The site on this target, NADH dehydrogenase subunit E from Rhodobacterales, posed a problem of mixed chemistry. Its largely helical surface set leucine, isoleucine and proline beside acidic and polar groups, so a binder had to cover hydrophobic side chains without stranding their polar neighbours.

Target sequence: MKKIAFACAALGMTAACVMPPKDVTQQDLEQFDAAVASIGCDLVGESDYLPVELQTGLTREKLLEVASYKVSTDEAVSLENGGVRLVTGVCTPKEV

Starting design, a helical minibinder of 89 residues: SVSSSESAEIIEELKEEFAKIARAALKLKRKYKENGGKVDEEDIEDIKRALRRLNRKIADAYEAGADEKKLDNIKINLEFISKTLDKLQ

Here is the predicted structure of the unmutated complex.
Amino acid sequence: MKKIAFACAALGMTAACVMPPKDVTQQDLEQFDAAVASIGCDLVGESDYLPVELQTGLTREKLLEVASYKVSTDEAVSLENGGVRLVTGVCTPKEV
Amino acid sequence: SVSSSESAEIIEELKEEFAKIARAALKLKRKYKENGGKVDEEDIEDIKRALRRLNRKIADAYEAGADEKKLDNIKINLEFISKTLDKLQ
Repeated sequence: MKKIAFACAALGMTAACVMPPKDVTQQDLEQFDAAVASIGCDLVGESDYLPVELQTGLTREKLLEVASYKVSTDEAVSLENGGVRLVTGVCTPKEV
Repeated sequence: SVSSSESAEIIEELKEEFAKIARAALKLKRKYKENGGKVDEEDIEDIKRALRRLNRKIADAYEAGADEKKLDNIKINLEFISKTLDKLQ
């Protein structure tokens, strides 16, 4: 039982081990959330990716890595059409 | 007043046109950064012309009763593109 090891970095088996994508700042993550909220919380197709790229300055590759990271941290959920839906901040679902 | 499927079709058409404009703006912003703050004025004007055309279509969609929340989202992002272009000049 060696829970002190940086297993996430070495094995990649945990939920991304709380590590954001390489070269992505906290400001980038916040801008990602704001950008995705501005388009309606769903990141599905080209018309969704482009405004997020414009607002954040992230490349398409980094944007997709952030989306995967948000799914792994339960800040977003995968959609059946292959996209993701942000579920935090203003995008938080209203549930009882 | 339009049905939810009619609104969705209107919104998807607007989003496709928006995507073309946004793609052009991204390319221009990249060129601006690569060329030390220089972009072709004609490229800026082409995008501005497309923005004006899409804004008119968005106004028509509001009057047709398409989903106002989704139209608001597109409009906010068009305004962001316009501000981005102003910084390239």

All structures and outcomes here were computed rather than measured, and the binding predictions could be mistaken. Each variant was compared with the parent, the best design up to that point. Mutations always refer to the binder, which faced the target with helices 1 and 3.

## Variant 1: K15P+F18L+R23E+N73E

The affinity of K15P+F18L+R23E+N73E was estimated to be lower than the parent's. On helix 1, position 15 lost its salt bridge to target D48, position 23 lost its bridge to target E46, and L18 only grazed target P51, where phenylalanine had packed. On helix 3, E73 kept target S38 but lost I39. Proline strains helices and glutamate can repel an acidic surface, but no single mutation could be blamed.

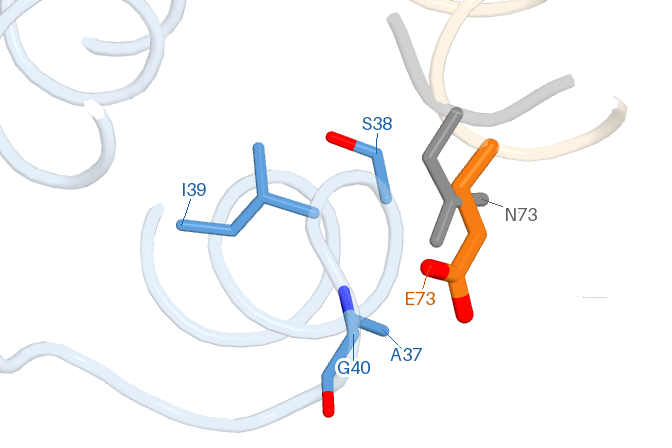
N73E near target A37, S38, I39 and G40, with the old side chain gray, the new one orange and target residues blue. These views use one predicted model apiece and draw its polar contacts as dashes; the text follows the consensus of the predictions, so the two can differ.

## Variant 2: L26F

The predicted interface for L26F was much worse than the parent's. L26, on helix 1, had rested against target L50, E53 and L54; with phenylalanine, no reliable binding arrangement emerged. A rigid ring probably fitted poorly in the space leucine had filled.

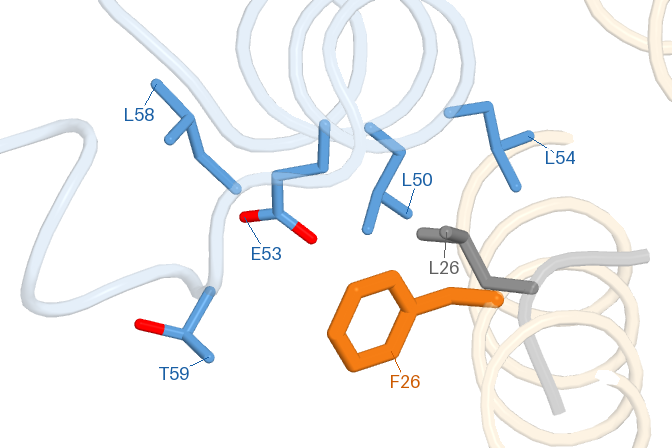
L26F with target L50, E53, L54, L58 and T59.

## Variant 3: L26K

With L26K, the binder was expected to grip far more loosely. Again the complex could not be placed with confidence. Lysine might in principle pair with target E53, but it likely lacked the branched, nonpolar shape that suited the two target leucines.

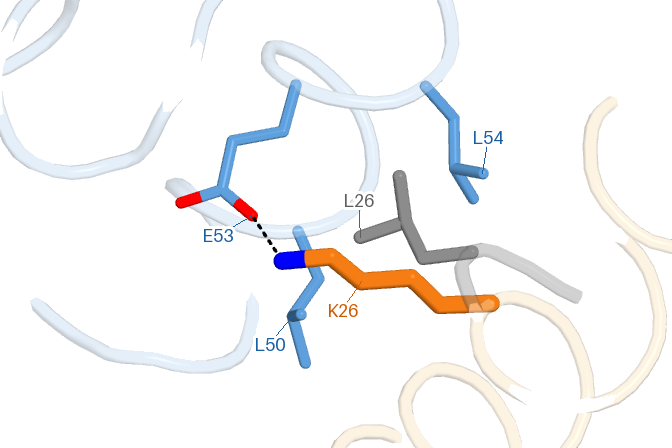
L26K beside target L50, E53 and L54.

## Variant 4: I81F

Estimated affinity fell sharply with I81F. I81 had packed against target L54 from helix 3, and the variant had no dependable pose. This suggested that hydrophobicity alone was insufficient here, and that size or shape mattered too.

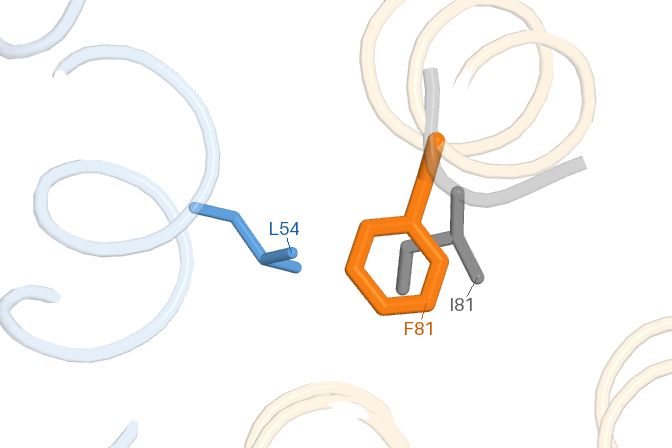
I81F near target L54, with the variant laid onto the earlier design's pose.

## Variant 5: L26F+K29M+Y32F+I81L

For L26F+K29M+Y32F+I81L, the modelled interface was far poorer, with no trustworthy pose. Methionine could not supply the side-chain hydrogen bond that K29, on helix 1, had offered the backbone of target L54. Y32 had made no steady contact. L26F alone had been enough for such a result, so little could be learned about the other mutations.

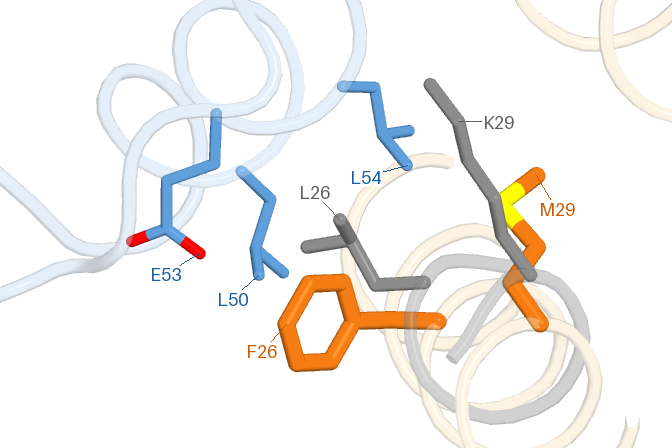
L26F and K29M with target L50, E53 and L54.

## Variant 6: A19V

A19V was predicted to tighten the binder's grip. Alanine on helix 1 had reached only target S47, whereas valine packed against E46, S47 and L50. Its two extra carbons apparently filled spare room along the target helix. Although binder N73 stopped packing against target S38, this variant became the parent.

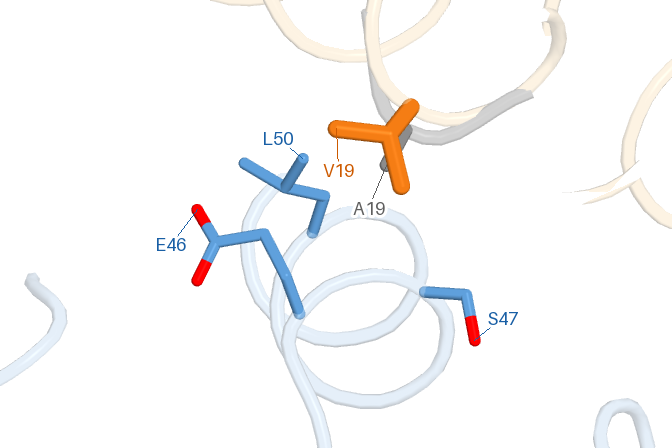
A19V against target E46, S47 and L50.

## Variant 7: K15M

The affinity of K15M was estimated to be below the parent's. Both side chains packed against target S47, so the contacts did not explain the drop.

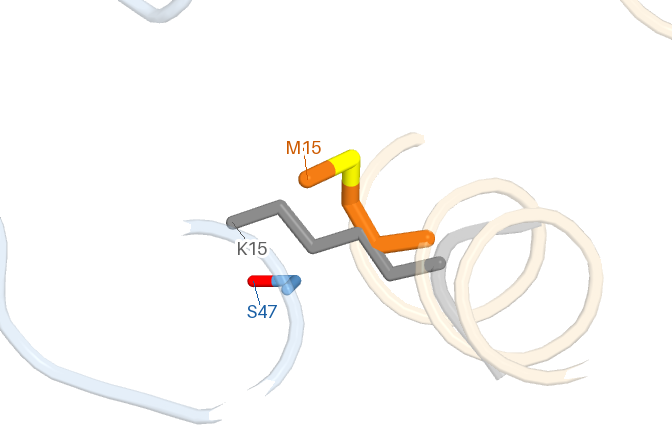
K15M beside target S47.

## Variant 8: K15L+R23K+N73Y+I81L

The computed interface for K15L+R23K+N73Y+I81L was much worse, and its placement was uncertain. In the parent, K15 had touched target S47, R23 had paired with E46, N73 had hydrogen-bonded to the backbone of I39, and I81 had packed against L54. Tyrosine's bulk or leucine's different branching at 81 might have interfered, but the effects could not be separated.

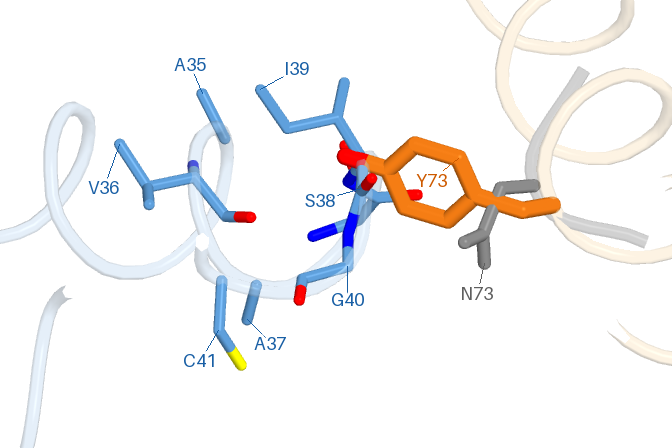
N73Y near target A35 through C41, with the variant laid onto the earlier design's pose.

## Variant 9: D60K+N77Q+F80Y+L88M

With D60K+N77Q+F80Y+L88M, the binder was expected to hold the target more tightly. On helix 3, Q77 kept asparagine's hydrogen bonds to target S38 and Q55 and its packing on P51, and also reached I39. Y80 covered target L54 and Q55 as phenylalanine had. Positions 60, on helix 2, and 88, on helix 3, made no steady contact before or after.

Elsewhere, binder K29 gained packing against target L54, while R30 lost a salt bridge to target E53 and N73 drew away from I39. Glutamine's longer reach was a plausible contributor, though it was not tested alone. All four mutations were carried forward.

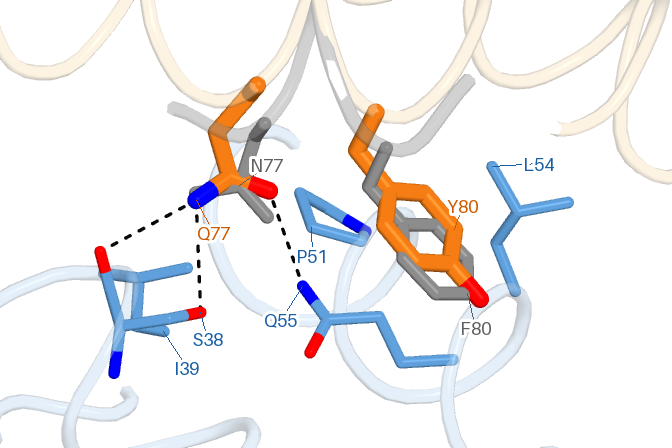
N77Q and F80Y with target S38, I39, P51, L54 and Q55.

## Variant 10: L26Y

L26Y had a far lower estimated affinity than the parent. Leucine's packing against target E53 and L54 gave way to an unresolved binding arrangement. Together with phenylalanine and lysine, tyrosine pointed to a position that needed a compact aliphatic side chain.

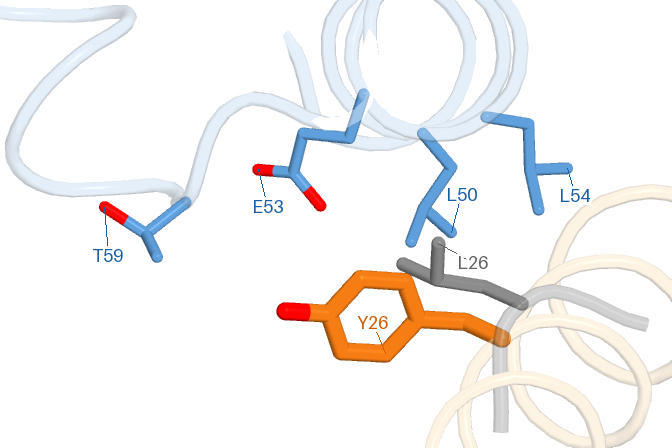
L26Y with target L50, E53, L54 and T59.

## Variant 11: K15H

The interface predicted for K15H was worse than the parent's. Lysine and histidine each only brushed target S47, leaving no clear structural explanation.

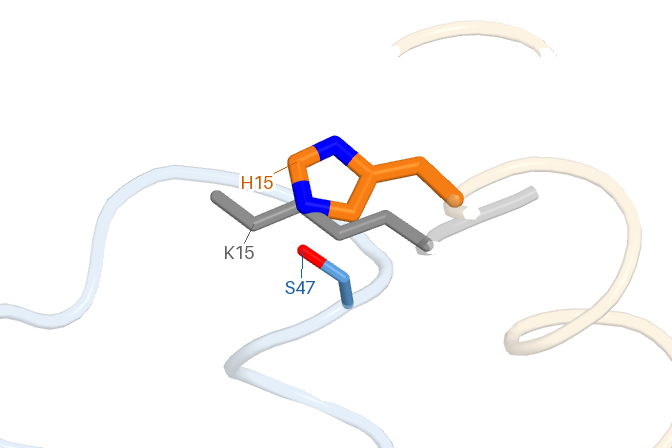
K15H next to target S47.

## Variant 12: V19A

Restoring alanine through V19A was predicted to loosen the grip greatly. Valine's packing against target E46, S47 and L50 shrank to a faint touch on L50. The reversal supported the inference that valine filled a gap, and showed that it still mattered in the newer parent.

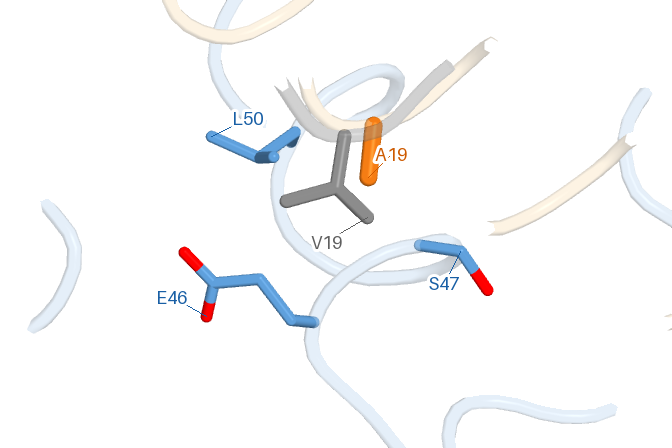
V19A facing target E46, S47 and L50.

## Variant 13: R23S

The affinity of R23S was estimated to be close to the parent's, and the parent was retained. Serine lost arginine's salt bridge to target E46 and most of its contact with L50. Salt bridges can contribute little when water competes well for both charges, which may have been the case here.

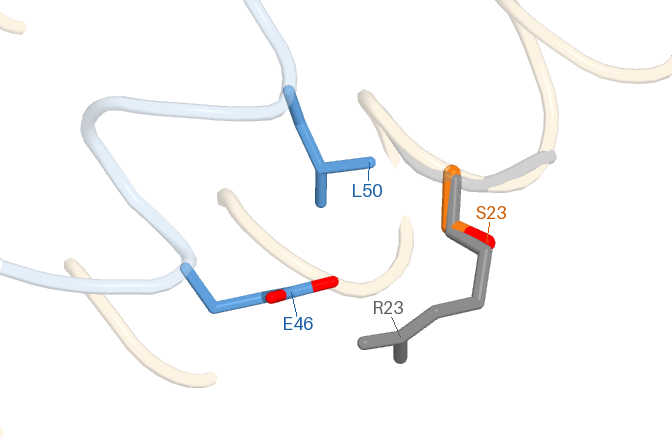
R23S near target E46 and L50.

## Variant 14: N73I

The modelled interface for N73I was better than the parent's. Asparagine had only skimmed target I39, whereas isoleucine packed against it. Placing a branched hydrocarbon beside another probably buried more nonpolar surface at this part of helix 3. The variant became the parent.

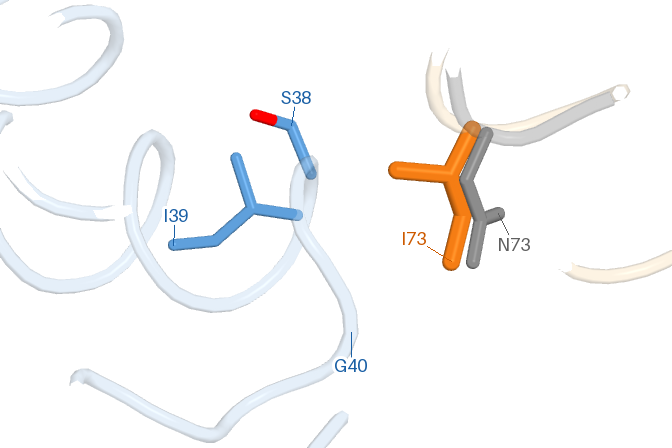
N73I with target S38, I39 and G40.

## Variant 15: E12S+A64L+Q77D+S82A

With E12S+A64L+Q77D+S82A, the binder was expected to grip much more weakly. Positions 12, 64 and 82, on helices 1, 2 and 3 respectively, had no steady target contact either way. D77 lost glutamine's hydrogen bonds to target S38 and Q55 and scarcely reached I39 or P51. Aspartate is shorter, charged and lacks the amide's donor group, making Q77D the likeliest cause, although the other mutations could have affected the binder's fold.

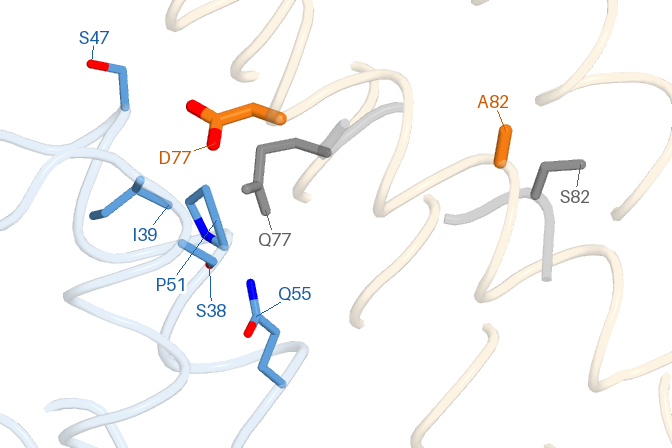
Q77D and S82A with target S38, I39, S47, P51 and Q55.

## Variant 16: K15S

Estimated affinity for K15S was about equal to the parent's, so K15 stayed. Serine gave up the contact with target S47, which therefore seemed dispensable. Why methionine and histidine had fared worse remained unclear.

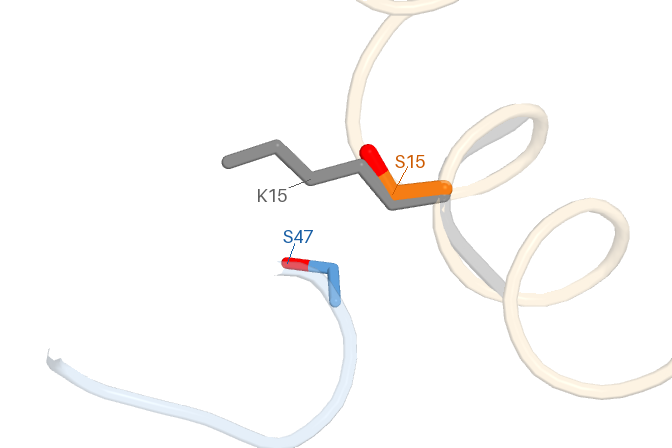
K15S near target S47.

## What the predictions favored

The best design overall was variant 14, carrying A19V+D60K+N73I+N77Q+F80Y+L88M. It had a confidently modelled interface and was predicted to bind far better than the starting design.

Final sequence: SVSSSESAEIIEELKEEFVKIARAALKLKRKYKENGGKVDEEDIEDIKRALRRLNRKIAKAYEAGADEKKLDIIKIQLEYISKTLDKMQ

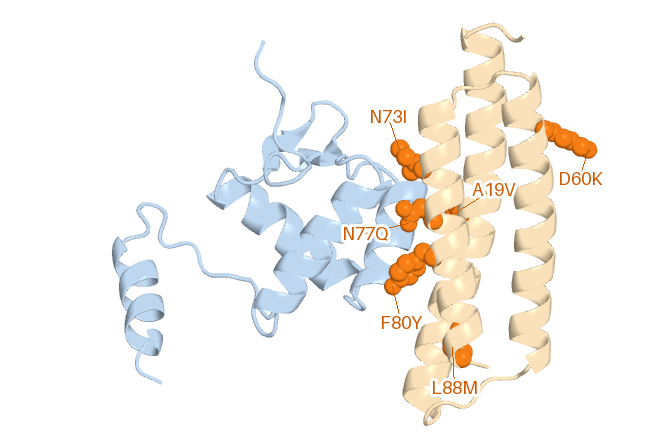
The whole final complex, with the target pale blue, the binder pale orange and side chains that differ from the start as orange spheres.

The predictions favored closely fitted aliphatic side chains: binder V19 against target E46, S47 and L50, I73 against target I39, and L26 and I81 around target L54. They also favored an amide at binder position 77, where glutamine hydrogen-bonded to target S38 and Q55 while packing against I39 and P51. Binder F18, A22, K29 and Y80 added contacts, though none was tested alone. Positions 15 and 23 each accepted serine, so their positive charges appeared optional.

The changes to avoid, on these predictions, were aromatic rings or lysine at binder position 26, phenylalanine at 81, alanine at 19, methionine or histidine at 15 and, less certainly, aspartate at 77.